# Shaping a minibinder for a YbjN domain protein

The target is a YbjN domain-containing protein from the bacterial family Micromonosporaceae. The site lies mostly on its strands, where aromatic and aliphatic side chains sit among polar ones, bordered by charged loops.

Target sequence: MAPLSVQGITTALDDRGDRYYVDEDGTVGGQWGKGMLTFDRMGEQGEILHVRVVAQRRLPADRLMEAYAFCNAWNHDKLLPKAYVHDTGQGDLILAGDITTDLEHGVAAPQLGVLLHAAIVTSAQFADEVADLP

The starting 68-residue minibinder: MSVEVKGDAEYIKEYMKRMISYFIDHSPELAEFIASFDIDDLDDEELEEMHARILKFFKEFLRKYLNR

Backbone model:
């Protein structure tokens, strides 16, 4: 068991053979499927893993009710990520998802690998389904 | 400014272009910045620096619209 760390995240991604960046704030990110993902540490001790996906496809604002219905169905039918819609106010919609995991007691490397794999697969699926909407 | 990337220069350039295309219409500052150079002309050191700057624009875009 070790505290959640950027190195723990990047080691898990390296084990998958993934490509990624690490910015100066310690955010890890990249593209999986048609989603742009970030992996952040939150909380006072950096103990909370926050995974966010932003679907590469945006929808026009006049499809707001369809976007809400899609995210509602997603949240009803899927465990991860928690999906939501943001209206930019500039004529388009961002569809996104979040996964938040409290690791205040630390995490073993194999467990973190399982968490990242699940987060990536489900988040990429979300973004890919957004891309496939009519 | 320090951004660590796992990938080669061609991958980094392609990913930067995709990221830019995603939010440039919501960032006049990015549009003005990108007009000042050609990504394909950057050497490795310039590429790393430009990638880091574009990531800052992207994080600001996300903060503005997704409150993080």
């Amino acid at each position: 068991m070790a505290p959640l760390s950027v190195q723990g995240i990047t080691t898990a991604l390296d084990d998958r053979g993934d490509r990624y960046y690490v910015d100066e704030d310690g955010t890890v990110g990249g593209q999986w499927g048609k989603g742009m993902l970030t992996f952040d540490r939150m909380g006072e001790q950096g103990e909370i893993l926050h995974v966010r996906v932003v679907a590469q496809r945006r929808l026009p604002a006049d499809r707001l009710m369809e976007a809400y219905a899609f995210c509602n169905a997603w949240n009803h039918d899927k465990l991860l990520p928690k999906a939501y819609v943001h209206d930019t106010g500039q004529g388009d919609l961002i569809l996104a998802g979040d996964i938040t995991t409290d690791l205040e007691h630390g995490v073993a490397a194999p467990q973190l690998g399982v968490l990242l794999h699940a987060a990536i697969v489900t988040s990429a699926q979300f973004a890919d389904e957004v891309a496939d909407l009519p | 400014m320090s951004v660590e990337v796992k990938g080669d220069a061609e991958y980094i350039k392609e990913y930067m272009k995709r990221m830019i295309s995603y939010f440039i219409d919501h960032s006049p500052e990015l549009a003005e910045f990108i007009a000042s150079f050609d990504i394909d002309d950057l050497d490795d050191e310039e590429l790393e620096e430009m990638h880091a700057r574009i990531l800052k624009f992207f994080k600001e875009f996300l903060r503005k619209y997704l409150n993080r």

Every structure and binding change here is a computational prediction, with nothing observed experimentally. Mutations are always in the binder, and each mutant is compared with the current lead, which only a superior mutant replaces.

## Helix 1 and the following loop

Problem: Tyr11 rests on target Arg19, while Tyr22 lies against target Met36, Val54, Gln56 and Arg58. What do Tyr11 to Gly and Tyr22 to Phe do together?

Solution: The mutant is inferior by the score and has no reliable pose. Glycine may cost packing and helix stability, but the missing hydroxyl at 22 could also matter.

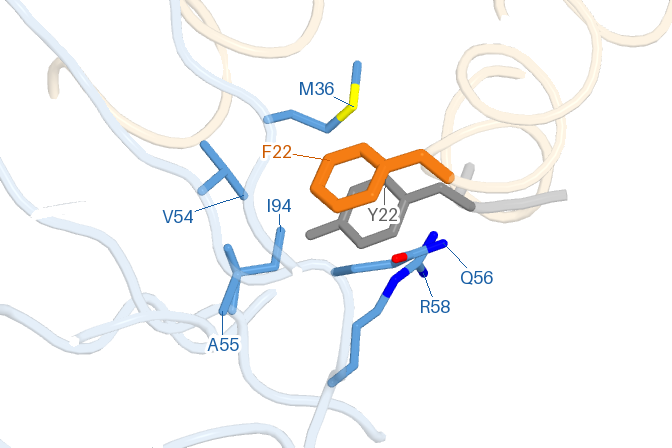
Tyr22 to Phe, with the old side chain gray, the new one orange and target residues, including Met36, Val54 and Gln56, blue. In every panel, a dashed line is a polar contact in that particular model; only those that persist from model to model count as bonds in the text.

Problem: Binder Asp25 forms a salt bridge with target Arg58 but sits near negatively charged target Asp92. How does Asp25 to Lys fare?

Solution: The score is about level, although the binder cannot be placed with confidence, leaving no contacts to interpret.

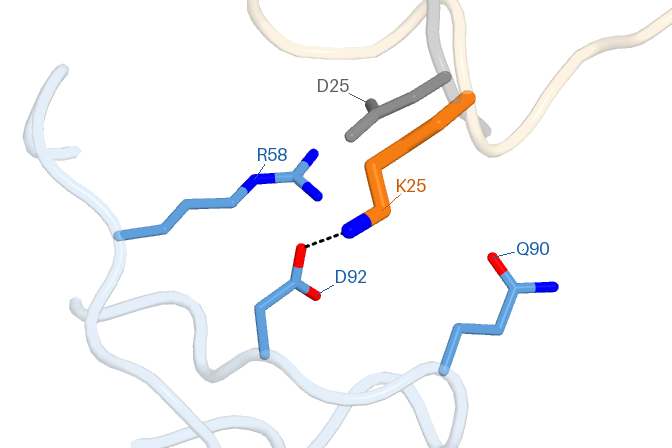
Asp25 to Lys, with target Arg58, Gln90 and Asp92.

Problem: Tyr22 spans the target patch around Met36 and Val54. What follows from Tyr22 to Val alone?

Solution: By the score it is inferior, and its pose is uncertain. Valine is probably too short to cover the patch.

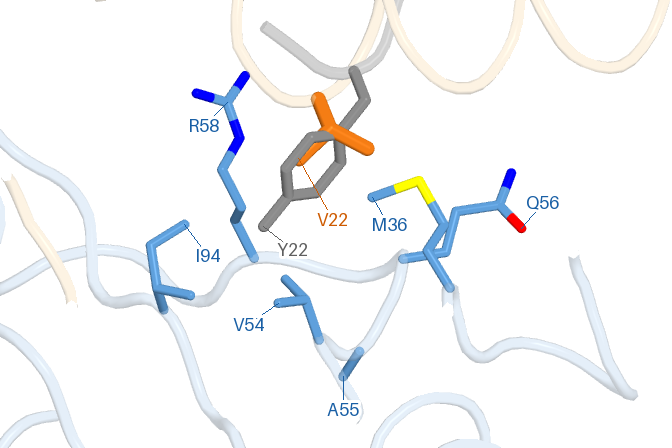
Tyr22 to Val, with target Met36, Val54, Gln56 and Arg58.

Problem: Tyr11 touches target Arg19; His26 touches target Thr88 and hydrogen-bonds to target Gln90 and Asp92. What about Tyr11 to Trp with His26 to Asn?

Solution: The pair is superior by the score and becomes the current lead. Trp11 reaches target Arg19 and Tyr20, Asn26 hydrogen-bonds to target Arg58 and Gln90, and binder Asp25 loses both its salt bridge and its like-charge contact. Either the broader ring or the rearranged polar network could be responsible.

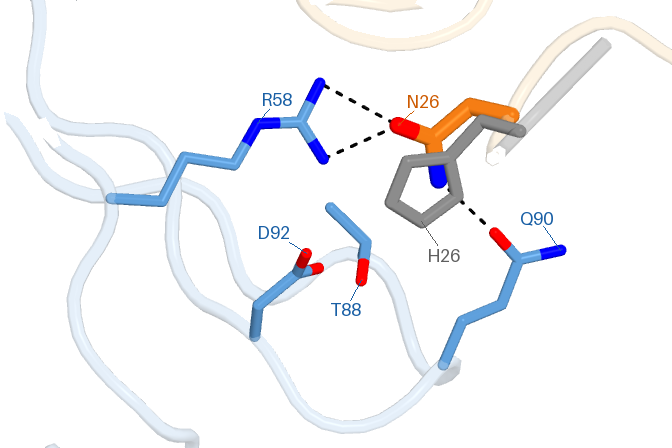
His26 to Asn, with target Arg58, Thr88, Gln90 and Asp92.

## The loops and helix 3

Problem: Asn67, in the binder's tail, makes no lasting target contact. What does Asn67 to Gly do?

Solution: It proves superior by the score and is kept. Gly67 has no stable contact either, but Tyr65 regains packing against target Ile94, perhaps because a flexible tail lets helix 3 settle.

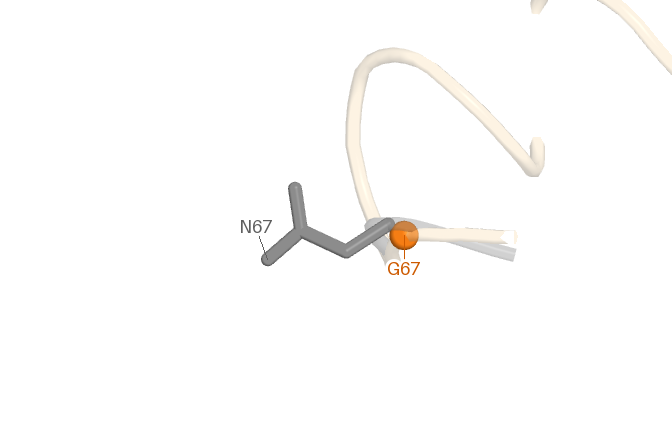
Asn67 to Gly, with no target residue near enough to show.

Problem: Binder Asp25 now only grazes target Gln90, and Leu55 leans on target Tyr21. How do Asp25 to Lys and Leu55 to Val combine?

Solution: This mutant is superior by the score, so both mutations carry forward. Each position keeps its contact, while packing appears between Val3 and target Tyr21, Tyr15 and target Met36, and Lys59 and target Asp23. Smaller valine may allow closer seating, though lysine could contribute now that there is no salt bridge to sacrifice.

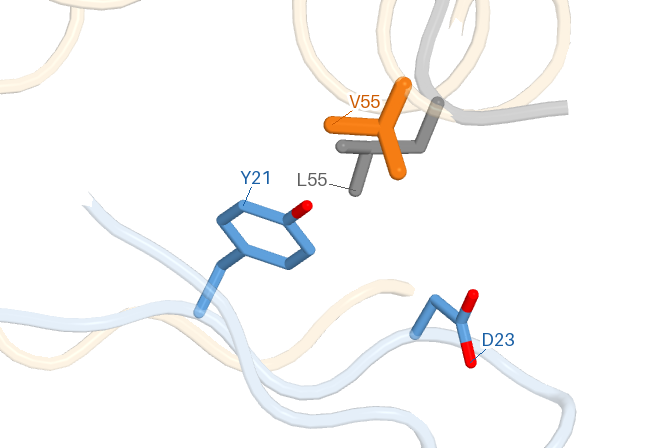
Leu55 to Val, with target Tyr21 and Asp23.

Problem: Lys25 just brushes target Gln90. What happens with Lys25 to Tyr?

Solution: The result is inferior by the score. Tyrosine brushes the same residue, so the contacts offer no explanation.

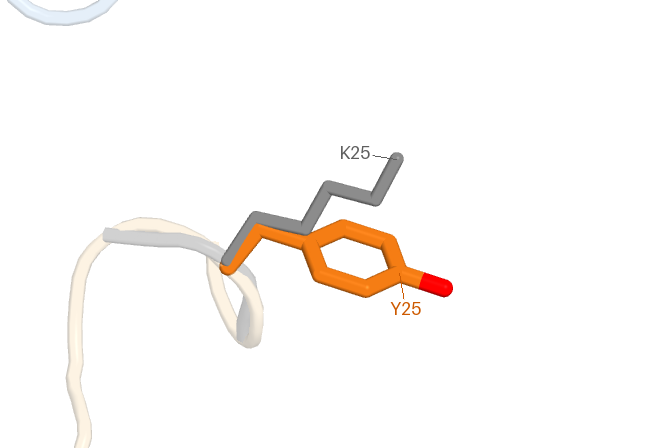
Lys25 to Tyr, with no target residue near enough to show.

Problem: Tyr65 lies against target His86 and Thr88 and hydrogen-bonds to target Gln90; Leu66 touches target Arg52, His86 and Ile94. What of Tyr65 to Asn with Leu66 to Ile?

Solution: Together they are far inferior by the score. Asn65 holds only target His86, and Ile66 trades target Ile94 for Tyr84. Reduced coverage of this patch is a likely cause, though neither mutation is isolated.

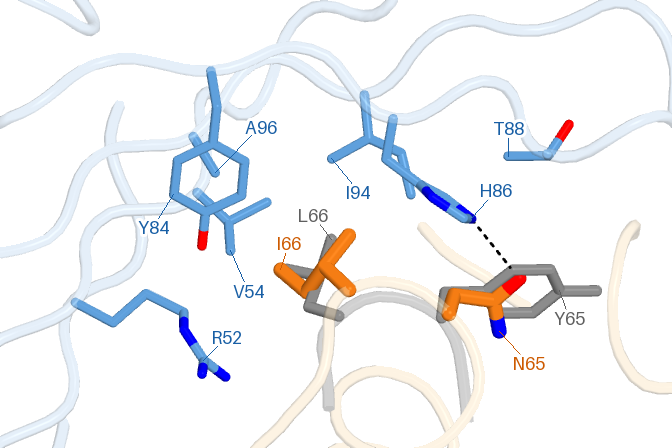
Tyr65 to Asn and Leu66 to Ile, with target Arg52, Tyr84, His86, Thr88 and Ile94.

## Around the target's central strands

Problem: Asp8 skims target Arg19, and Phe58 presses on target Met36. What comes of Asp8 to Gln with Phe58 to Ile?

Solution: By the score the mutant is far inferior, and no dependable pose emerges. Lost aromatic packing against methionine, a disturbed loop at 8, or both may be to blame.

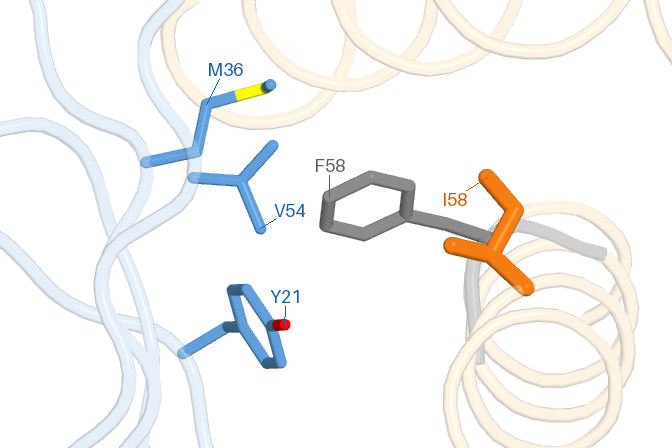
Phe58 to Ile, with target Tyr21, Met36 and Val54.

Problem: Ile12 has no persistent target contact, whereas Tyr15 touches target Tyr21, Gly30, Gln31 and Met36 and hydrogen-bonds to that glycine's backbone. How do Ile12 to Val and Tyr15 to Met fare?

Solution: They are superior by the score and join the current lead. Val12 stays off the target, Met15 touches target Gly30, and binder Met19 now reaches target Tyr21. Flexible methionine may make room for its neighbor, although Val12 could act within the binder.

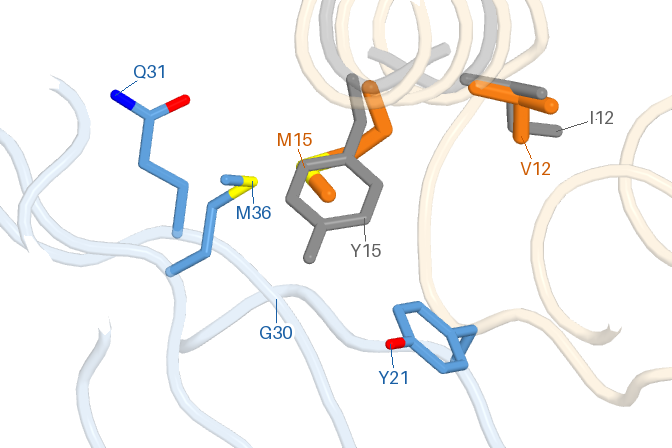
Ile12 to Val and Tyr15 to Met, with target Tyr21, Gly30, Gln31 and Met36.

Problem: Lys59 forms salt bridges with target Asp23 and Asp25 and a hydrogen bond with target Thr27. What does Lys59 to Glu do?

Solution: The reversal is far inferior by the score. Glu59 holds no lasting contact and the binder shifts, probably because the acidic patch repels it.

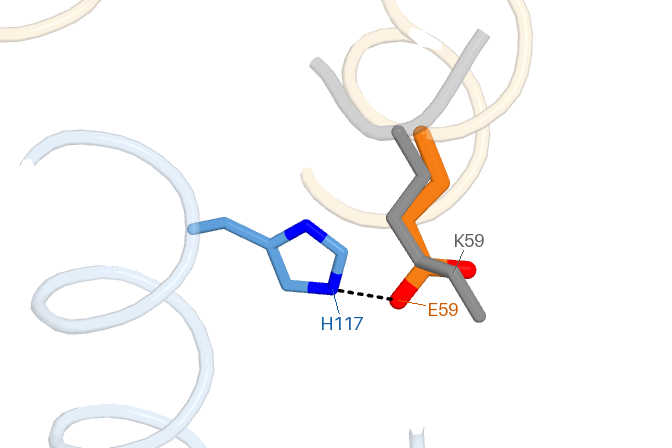
Lys59 to Glu in an overlay of the two binders, with target His117.

## The loops flanking the binder's strand

Problem: Ser2 makes a backbone-to-backbone hydrogen bond with target Glu24. What about Ser2 to Gln?

Solution: The score is essentially unchanged. The bond persists, presumably because it does not depend on the side chain.

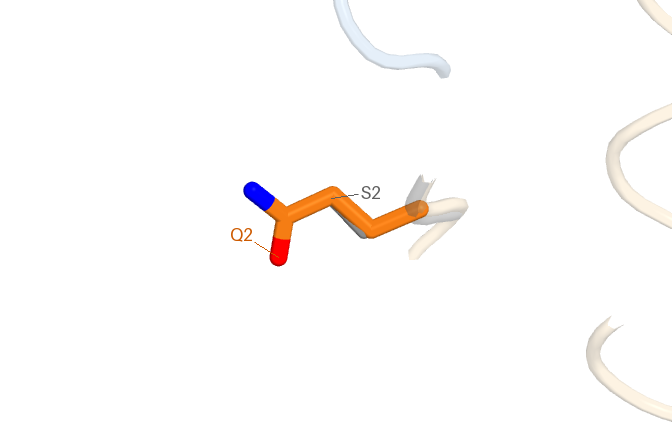
Ser2 to Gln, with no target residue near enough to show.

Problem: In the current lead, Asp8 has no regular target partner. How does Asp8 to Glu fare?

Solution: It is far inferior by the score, with no trustworthy pose. Target contacts do not explain this. Aspartate may shape the turn into helix 1 in a way that longer side chains cannot, which would also fit the earlier Gln8 mutant.

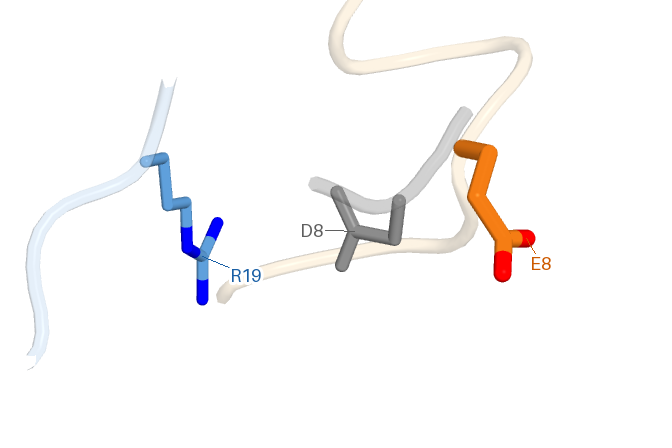
Asp8 to Glu, overlaid on the current lead's pose, with target Arg19.

## The helical face and its edges

Problem: Tyr22 covers target Met36, Val54, Gln56 and Arg58, with a backbone hydrogen bond to that arginine. What follows from Tyr22 to Lys?

Solution: Lysine is far inferior by the score. It keeps the backbone bond but packs only against target Gln56, and Leu66 loses target Ile94. Like valine, it seems unable to replace a broad ring.

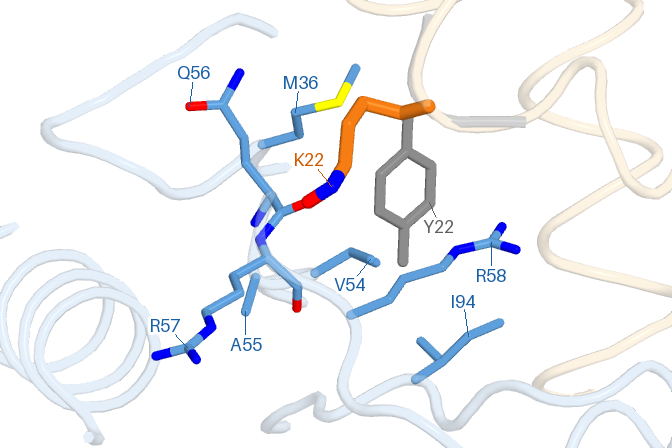
Tyr22 to Lys, with target Met36, Val54, Gln56 and Arg58.

Problem: His51 sits against target Tyr21. What does His51 to Phe do?

Solution: Superior by the score, this mutant becomes the current lead. Phe51 keeps the contact, and its less polar ring probably suits the tyrosine better. Elsewhere, Met19 reaches target Met36, and Tyr22 gains hydrogen bonds to target Gln31 and the Met36 backbone while losing its packing against target Arg58.

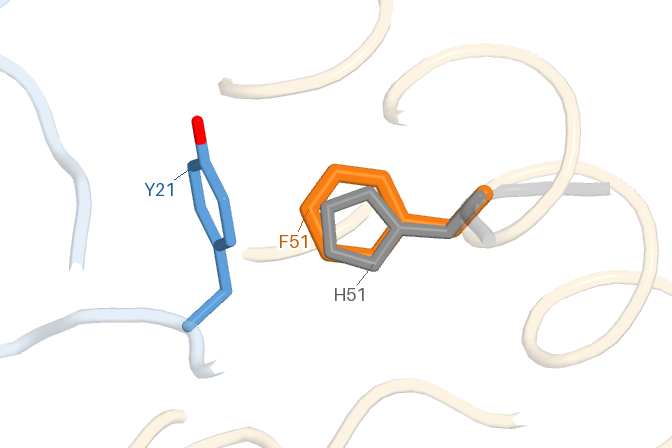
His51 to Phe, with target Tyr21.

Problem: Val55 touches target Tyr21, and Leu66 touches target Arg52, His86 and Ile94. What of Val55 to Ala with Leu66 to Met?

Solution: The pair roughly ties with the current lead. Ala55 loses its contact while Met66 adds target Tyr84, so the effects may cancel.

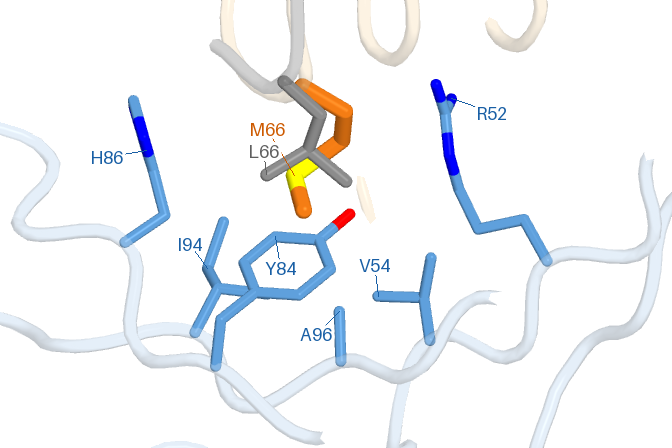
Leu66 to Met, with target Arg52, Tyr84, His86 and Ile94.

Problem: Asn26 hydrogen-bonds to target Arg58 and Gln90, and Glu48 has no stable target contact. How do Asn26 to Gln and Glu48 to Ala fare?

Solution: The score hardly moves. Gln26 keeps target Gln90 and exchanges the arginine bond for packing against target Thr88, plausibly an even trade. Ala48 remains off the interface.

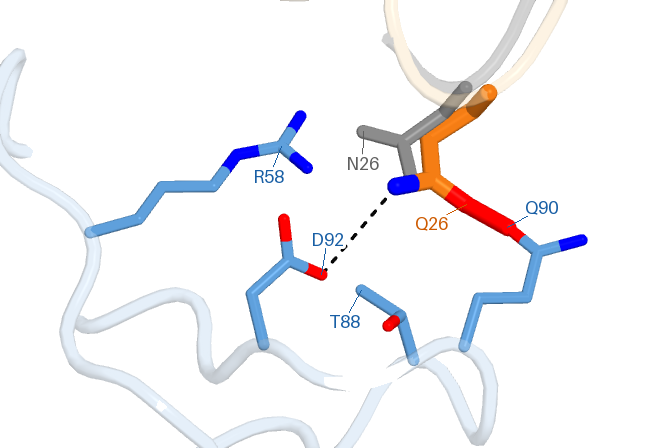
Asn26 to Gln, with target Arg58, Thr88 and Gln90.

Problem: Val3 lies against target Tyr21 and Asp23. What happens with Val3 to His?

Solution: The mutant is comparable by the score. His3 retains only target Asp23, while Glu4 gains packing against target Val22, which may compensate.

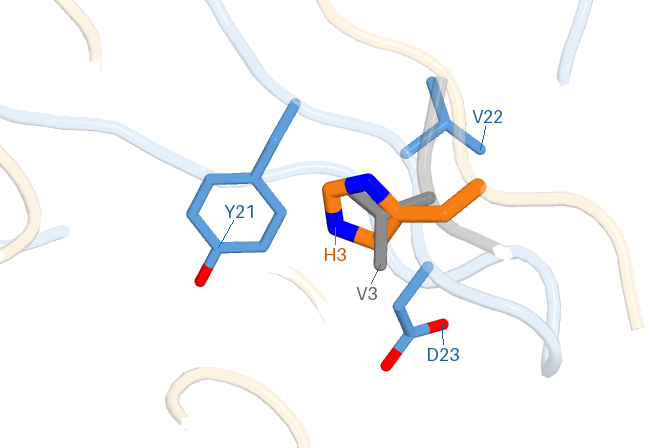
Val3 to His, with target Tyr21, Val22 and Asp23.

## The whole interface

The best design is the mutant that introduces Phe51, and it is far superior to the start by the score. It also carries Trp11, Val12, Met15, Lys25, Asn26, Val55 and Gly67, and its interface is predicted with confidence.

Final sequence: MSVEVKGDAEWVKEMMKRMISYFIKNSPELAEFIASFDIDDLDDEELEEMFARIVKFFKEFLRKYLGR

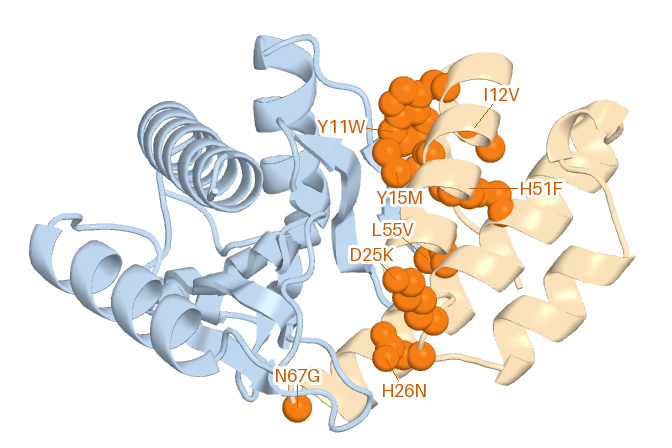
The final complex, with the target pale blue, the binder pale orange and side chains that differ from the start as orange spheres.

The predictions favor a short strand, with Glu4 and Lys6 pairing to the backbone of target Val22 and Tyr20, beside a largely hydrophobic helical face. On that face, they favor tyrosine at 22 over target Met36 and Val54, phenylalanine at 51 against target Tyr21, and a positive lysine at 59 facing target Asp23 and Asp25.

With less certainty, since these positions change only in pairs, they favor tryptophan at 11, methionine at 15, an amide at 26, a compact hydrophobic residue at 55, aromatics at 58 and 65, and leucine or methionine at 66. Away from direct contact, they prefer Asp8 and Gly67. The changes they disfavor are a small or charged residue at 22, an acid at 59, tyrosine at 25 and a longer side chain at 8.